Side-chain changes in a minibinder directed at a PTS EIIB type-4 domain

The target is a PTS EIIB type-4 domain-containing protein from Bacillota, with the sequence: MKHIVWTRIDDRLIHGQVMTQWIQYTEANEVLIIDDGVAKDSFLQMVMKSSVPGKISLKVLSVKDAIGYLNEDGKHEKIIILVKTPVVLDELTDAGVRLKSINVGGIGAKAGRKPMFKNISVSEEEKEAFRNLLNKGINVFLRVIVTEPEEDIAKYL

The starting design is a minibinder of 66 residues: QSEEVVRLPKGFTPAEIRKTHRRMREFLASGEWSLEEKVRVVRVFARAIKDPDFQRMARDFLRAAQ

Backbone model:
Amino acid sequence: MKHIVWTRIDDRLIHGQVMTQWIQYTEANEVLIIDDGVAKDSFLQMVMKSSVPGKISLKVLSVKDAIGYLNEDGKHEKIIILVKTPVVLDELTDAGVRLKSINVGGIGAKAGRKPMFKNISVSEEEKEAFRNLLNKGINVFLRVIVTEPEEDIAKYL
Amino acid sequence: QSEEVVRLPKGFTPAEIRKTHRRMREFLASGEWSLEEKVRVVRVFARAIKDPDFQRMARDFLRAAQ
Repeated sequence: MKHIVWTRIDDRLIHGQVMTQWIQYTEANEVLIIDDGVAKDSFLQMVMKSSVPGKISLKVLSVKDAIGYLNEDGKHEKIIILVKTPVVLDELTDAGVRLKSINVGGIGAKAGRKPMFKNISVSEEEKEAFRNLLNKGINVFLRVIVTEPEEDIAKYL
Repeated sequence: QSEEVVRLPKGFTPAEIRKTHRRMREFLASGEWSLEEKVRVVRVFARAIKDPDFQRMARDFLRAAQ
């Protein structure tokens, strides 16, 4: 198993200085974006690569390739997992990837989502994925920036 | 250590240049990114793409962003 130091849901993925703060806080040396769409989009991959510090490795994988990668034994990688949706994380954990906690940074409003709590809106599919993750004993909390406290969101699911 | 994880084309075909130019215009027009982020991205792409029209777009954007 690779060494996962942080797992974050942000439907905007890498945006602004927020990811730089999380990289510093966690002492990660790798950011792993897991998204089937972005994995096929070399332009967005180059954009996102330009948004991490030069010493930080950026990987973008499909869900299938990420399952294979994360189940391999790690070396010195200290990985932040970054996804747009809890559905991806539910798939990872079904495939044996072990997660201790999930930091929700934000899930914005869009068609099919309903407001749940603060900056978190979810579809029924996303809500079910969160429930599955909670049932696996994984702590799920809102924390947008490093200086904020964790806010448990289980009671809204 | 697979380079296929994040791909940075080393030689752009004419078709890839046209697609990248269109995607860059859309990216620069988007409100989702700060000016600082856009400047950084334009510089990265301009180092990789030497097409004259792409270079002109990059130069015009960077000049206006001063």

The site centres on a target helix that presents the nonpolar Phe43, Met46 and Val47, followed by the polar Lys49, Ser50 and Ser51. Asp41 lies just before this helix, and a loop carrying Arg12, Ile14, His15 and Gly16 runs nearby. The binder meets this surface with three helices and a loop. All structures and binding outcomes described here are computed, and none is measured. Each candidate is built on and compared with the best design so far, called the baseline, and all mutations are in the binder.

If the binder takes on Q1S/F12M, its engagement with the target is predicted to be enhanced. Both positions lie in loops. Residue 1 has no stable target contact before or after, and Met12 gives up the faint contact of Phe12 with the target's Met46, so the contacts do not explain the gain. Both mutations enter the baseline.

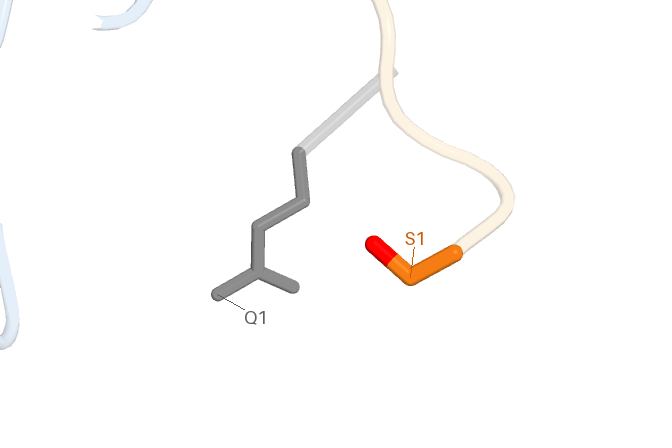
Q1S, with the old binder laid onto the new pose, the old side chain gray and the new orange; target residues, blue in close-ups, are too distant to appear here. Only one of the repeated predictions is pictured each time, with dashes for its possible hydrogen bonds; the text goes by what most predictions agree on, which may be fewer bonds.

For V6F/E37R, the model expects binding to fall sharply. Val6, in helix 1, rests against the target's Gln45, Lys49 and Leu58 and shares a backbone hydrogen bond with Leu58, whereas Phe6 meets Met46 and Lys49. In helix 3, Glu37 hydrogen-bonds to the target backbone at Gly16, while Arg37 bonds at Ile14. The pose shifts, and either the added bulk or the reversed charge could be responsible.

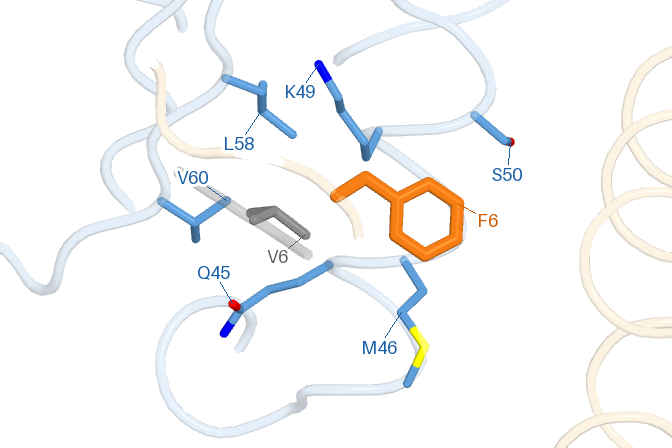
V6F beside target residues Gln45, Met46, Lys49, Ser50, Leu58 and Val60.

If the binder undergoes F27L/E37S, its complex with the target is expected to form less readily. Leu27, in helix 2, still meets the target's Phe43 and Val47, but Ser37 loses the bond to Gly16 and only grazes Ser51. The binder's Val6 also leaves the target's Lys49 and Leu58. The missing loop bond is a plausible cause, although the smaller residue 27 may contribute.

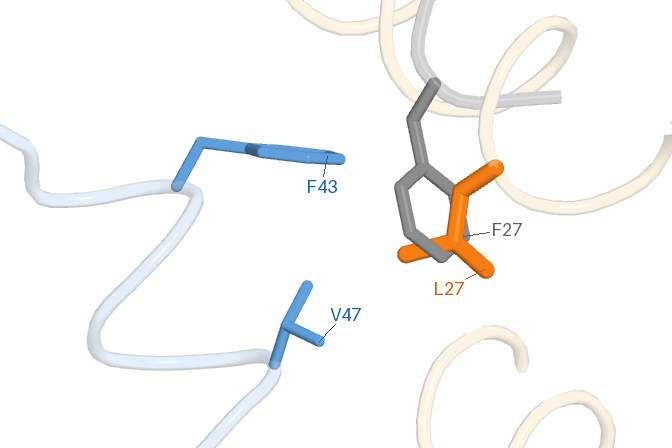
F27L with the target's Phe43 and Val47.

Predicted binding, given M24I, drops steeply. Both side chains reach the target's Phe43 from helix 2, yet the binder's Val6 and Pro9 lose their respective target partners, Leu58 and Met46. Isoleucine branches close to the backbone and may fit poorly where flexible methionine adapts, disturbing contacts elsewhere.

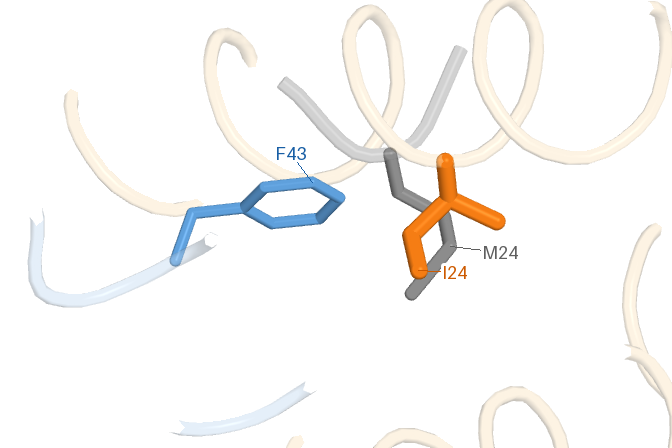
M24I next to the target's Phe43.

With E26R/E37N, the binder's modelled engagement with the target is impaired. Position 26, in helix 2, has no lasting target contact in either form. Asn37 brushes the target's Gly16, Gln17, Ser50 and Ser51 without retaining the backbone bond, and the pose moves at the expense of helix 1 contacts. A neutral amide may hold this loop less well than a carboxylate.

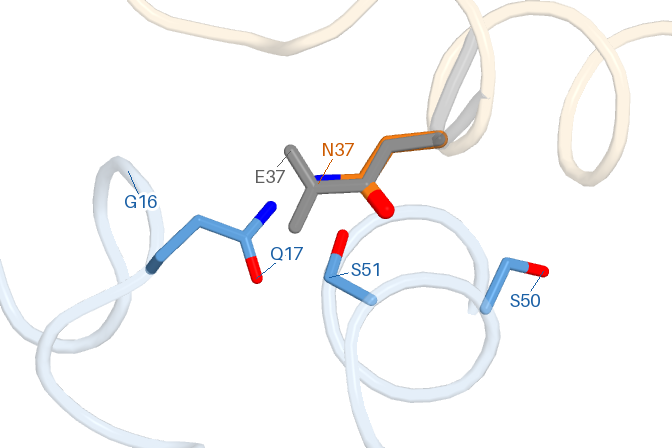
E37N among target residues Gly16, Gln17, Ser50 and Ser51, with the old binder laid onto the new pose.

For W33H, the model expects binding to fall. The binder's loop residue Trp33 lies against the target's Val47, while the smaller, more polar histidine finds no steady partner. The binder shifts, and its Glu37 loses the bond to the target's Gly16, suggesting that the large indole ring helps position its neighbours.

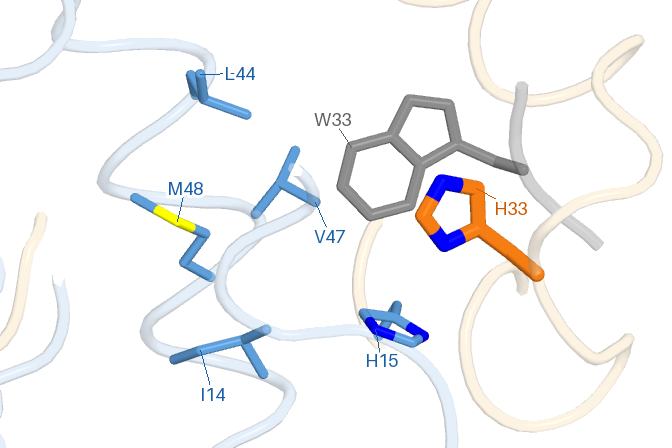
W33H with target residues Ile14, His15, Leu44, Val47 and Met48.

If the binder undergoes E26R/E37D, the complex is predicted to form more readily. Arg26 again makes no stable contact, while Asp37 keeps the bond to the target's Gly16 on a shorter side chain. The binder's Leu8, Trp33 and Arg40 gain contacts with the target's Lys49, Met48 and Ser51, respectively. Comparison with E26R/E37N favors aspartate over asparagine, probably because a carboxylate accepts a backbone hydrogen bond more strongly. Any share of E26R in the gain remains unresolved, and both mutations join the baseline.

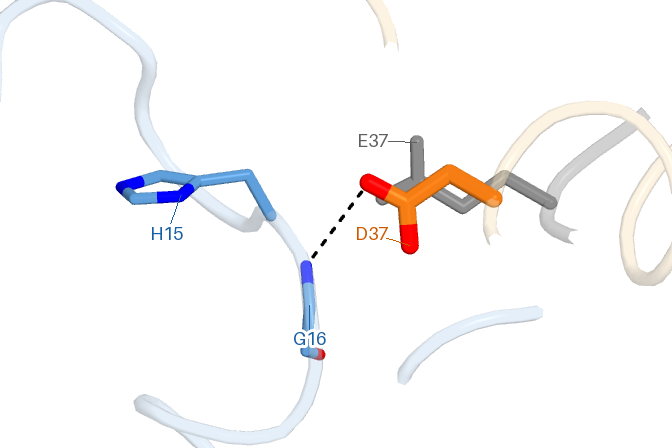
E37D beside the target's His15 and Gly16.

Computed binding, given P9L, rises. Leu9 contacts the target's Met46 as proline did, but the pose changes. The binder's Ser1 gains a backbone hydrogen bond and its Glu4 a salt bridge, both with the target's Lys49, and its Val5 reaches Met46. In exchange, Val6 gives up its packing with the target's Gln45 and Lys49 and its bond to Leu58. Removing proline plausibly lets helix 1 adopt a more regular shape, and P9L is carried forward.

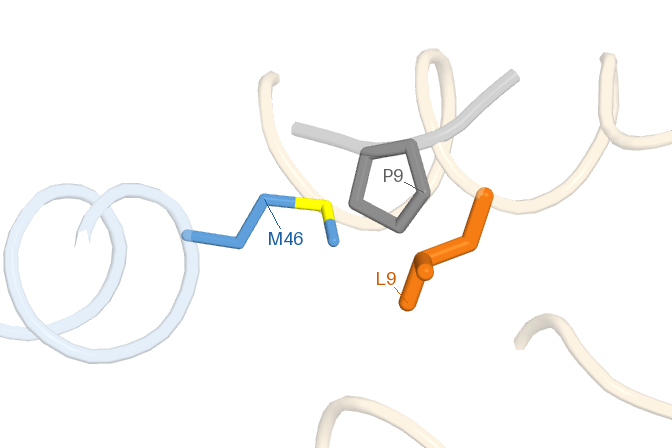
P9L next to the target's Met46.

If the binder takes on D37H, its engagement is expected to be impaired. Asp37 lies against the target's His15 and bonds to Gly16, whereas His37 bonds to Ser51. The binder's Arg40 meanwhile loses its hydrogen bonds to the target's Ser50 and Ser51. Histidine thus appears to abandon the loop and compete for a serine that was already engaged.

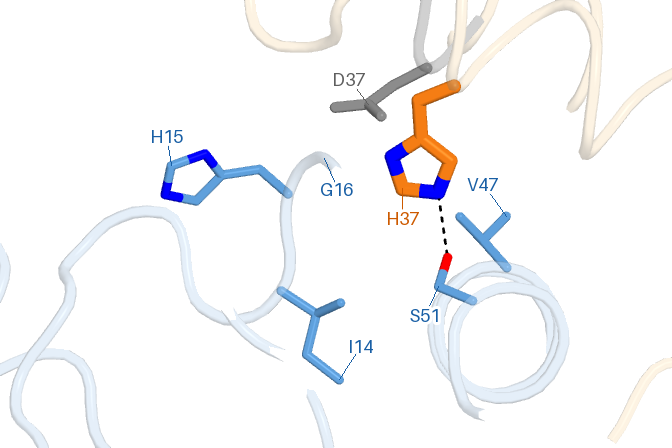
D37H among target residues Ile14, His15, Gly16, Val47 and Ser51.

For L9Y/R23F, the model expects a large fall in binding. Tyr9 loses the contact that leucine made with the target's Met46. In helix 2, Arg23 forms a salt bridge with the target's Asp41 and leans on Phe43, and Phe23 retains only the nonpolar contact. New packing elsewhere evidently does not compensate, and the cost cannot be divided between the mutations.

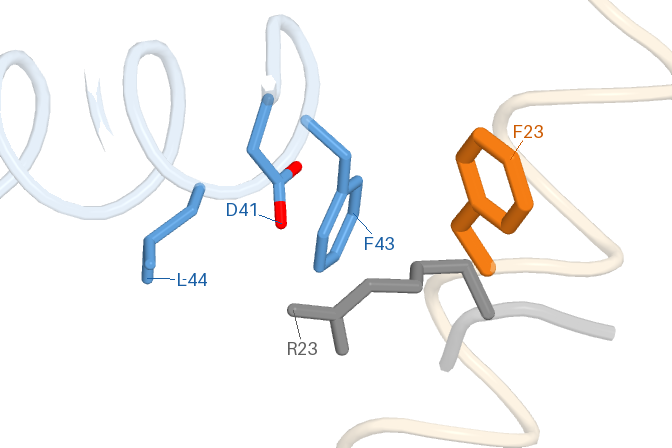
R23F with the target's Asp41, Phe43 and Leu44.

After R23P/R40E, the complex is predicted to form far less readily. No reliable arrangement of the two proteins emerges, so the new contacts are unknown. The mutations remove the arginine that paired with the target's Asp41 and the one that bonded to Ser50 and Ser51, while also placing proline in a helix.

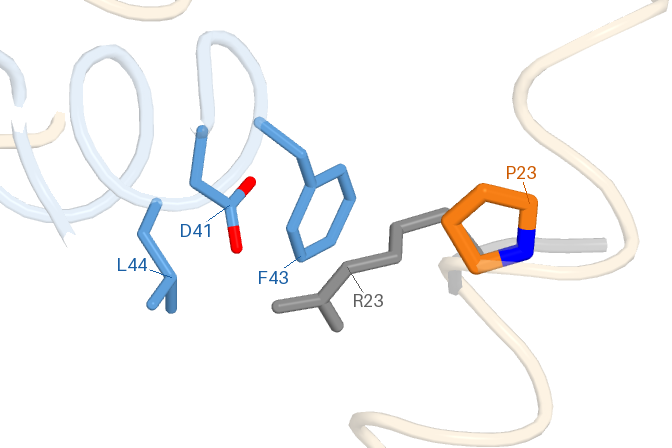
R23P near the target's Asp41, Phe43 and Leu44, with the variant laid onto the earlier design's pose.

Modelled binding, given E4T/W33L, drops. Thr4 cannot form the salt bridge that Glu4 made with the target's Lys49. Leu33 only skims the target's Arg12, Ile14, Val47 and Ser51, where tryptophan sat against Val47 and Met48. Either loss could account for the result.

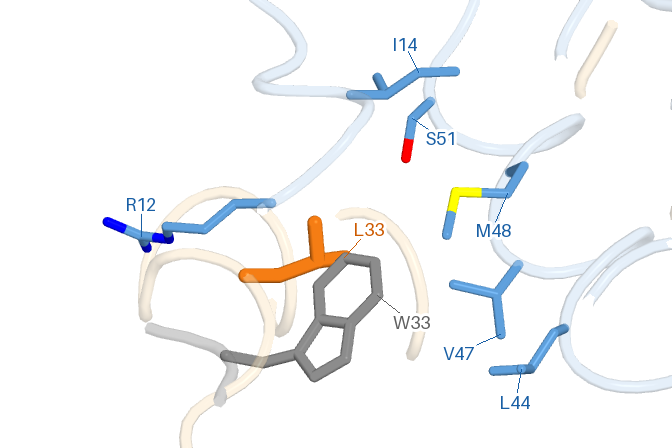
W33L among target residues Arg12, Ile14, Leu44, Val47, Met48 and Ser51.

If the binder takes on R23P alone, its predicted engagement is severely impaired. Again the binder cannot be placed with confidence, so this mutation is damaging even without R40E. Proline removes the side chain that reached the target's Asp41 and Phe43 and, lacking a backbone amide hydrogen, probably disrupts helix 2.

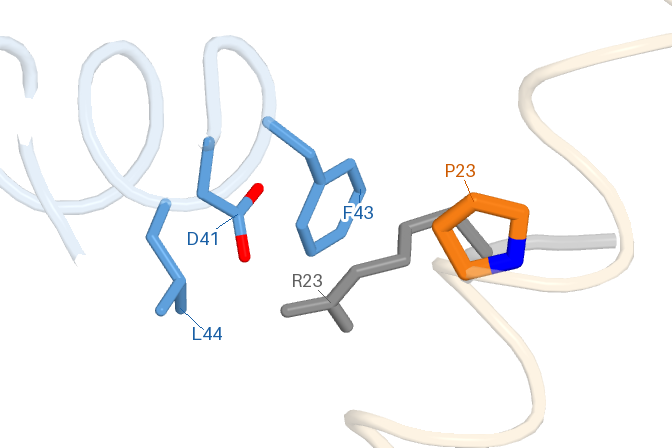
The single R23P variant laid onto the earlier design's pose, beside the target's Asp41, Phe43 and Leu44.

For L8E/R23K, the model expects binding to hold roughly level. Leu8 makes only glancing contact with the target's Met46 and Lys49, while Glu8 forms a salt bridge with that lysine. Lys23 stays on the target's Phe43 but loses the bridge to Asp41. One bridge may offset the other, or both may matter little; the baseline is unchanged.

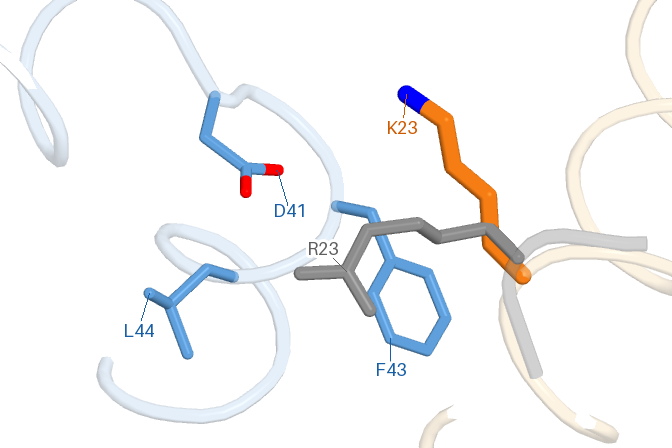
R23K beside the target's Asp41, Phe43 and Leu44.

If the binder undergoes V5S/V44S, the complex is expected to form about as readily. Ser5 keeps valine's contacts with the target's Lys49 and Ser50 and replaces packing against Met46 with a hydrogen bond to its backbone. Residue 44, in helix 3, scarcely reaches Ser50 in either form. The binder's first two residues gain bonds to the target backbone, while its Arg40 loses the bond to Ser50. These changes may balance, and neither mutation is retained.

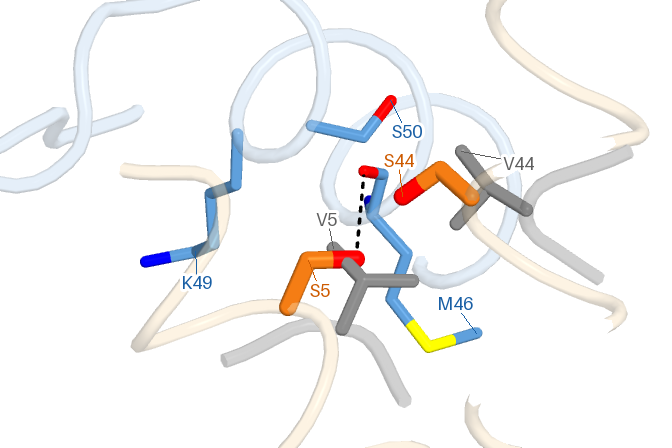
V5S/V44S with target residues Met46, Lys49 and Ser50.

Predicted binding, given S1D/V5F, drops greatly. Asp1 loses the backbone bond that Ser1 made with the target's Lys49, and Phe5 keeps Met46 and Ser50 but also loses Lys49. Since valine and serine both fit at position 5, the ring may be too bulky, although the new charge at position 1 could also be responsible.

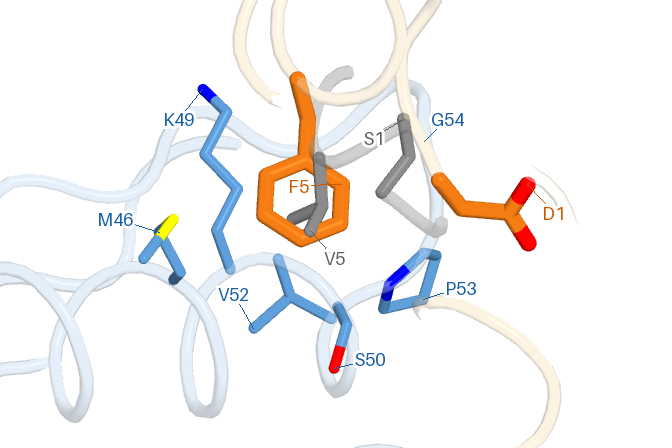
S1D/V5F among target residues Met46, Lys49, Ser50, Val52, Pro53 and Gly54.

With E4Y, the binder's engagement is predicted to be impaired. Tyr4 rests against the target's Lys49 where glutamate formed a salt bridge, and the binder's Ser1 loses its backbone bond to the same lysine. This single mutation suggests that charge pairing serves better here than aromatic packing.

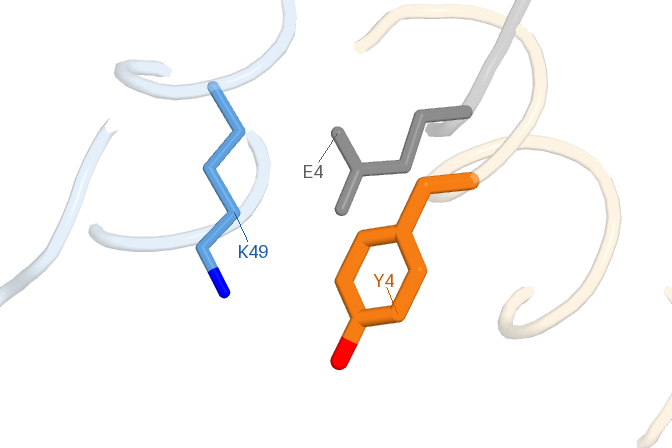
E4Y next to the target's Lys49.

For T20M/V41F, the model expects binding to fall. In helix 2, Met20 adds the target's Met46 to threonine's contact with Phe43, and in helix 3, Phe41 meets Val47 as valine did. Despite further gains elsewhere, the binder's Phe27 leaves the target's Val47, and its Asp37 leaves His15 and Gly16. One or both larger side chains may wedge that side of the interface open.

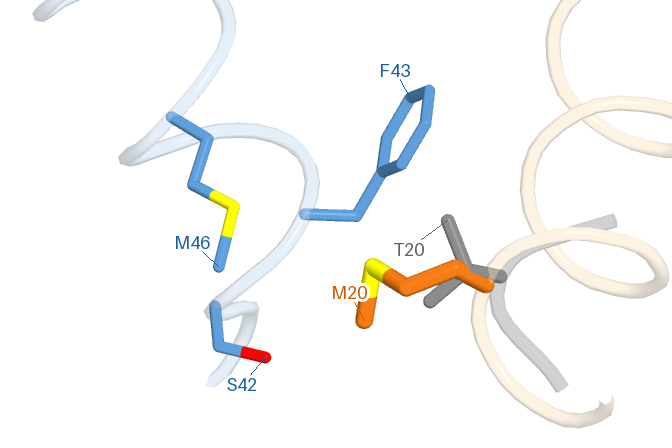
T20M with the target's Ser42, Phe43 and Met46.

If the binder undergoes F27V/F45I, the modelled complex forms less readily. Both phenylalanines contact the target's Phe43 and Val47, and Phe45, in helix 3, also reaches Met46. Val27 and Ile45 retain only Phe43, and the binder's Trp33 loses the target's Met48. The smaller pair probably leaves the nonpolar face incompletely covered.

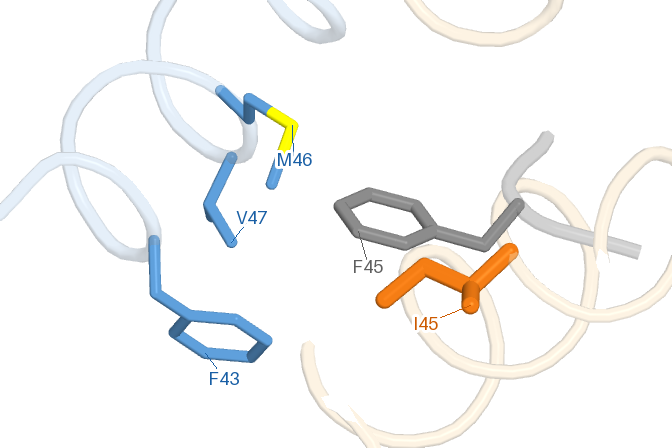
F45I beside the target's Phe43, Met46 and Val47.

The best design overall carries Q1S/P9L/F12M/E26R/E37D, has a confidently modelled interface and is predicted to bind far better than the start. Its sequence is: SSEEVVRLLKGMTPAEIRKTHRRMRRFLASGEWSLEDKVRVVRVFARAIKDPDFQRMARDFLRAAQ

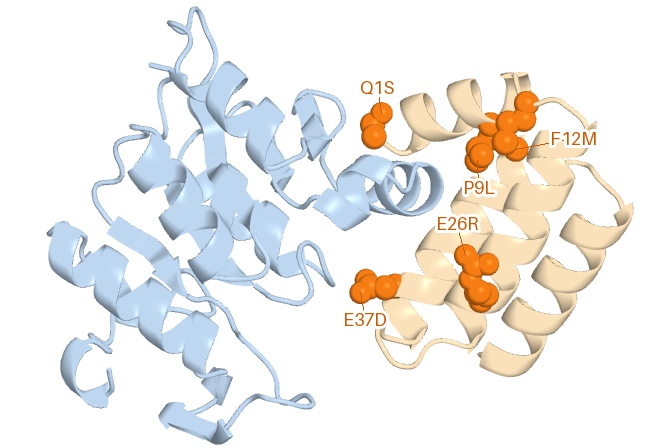
The whole final complex, with the target pale blue, the binder pale orange and the side chains that differ from the start as orange spheres.

The predictions favor a closely fitted nonpolar cover over the target's Phe43, Met46, Val47 and Met48. The binder supplies it with large aromatic residues at 27, 33 and 45, flexible methionine at 24, leucine in place of proline at 9, and compact side chains at 20 and 41. Around this core, they favor aspartate at binder position 37 for the target's Gly16 backbone, glutamate at 4 for Lys49, and small residues at 1 and 5. The best design also keeps Arg40 against the target's serines and Arg23 against Asp41 and Phe43, although lysine at 23 is tolerated alongside L8E.

Single mutations argue against proline at 23, isoleucine at 24, histidine at 33 or 37, and tyrosine at 4. Paired mutations argue, less specifically, against shrinking the aromatic residues, giving up the acid at 37, and adding bulky rings at 5, 6, 9, 23 or 41. Throughout, the predictions favor covering the target's helix while keeping hold of the loop beside it.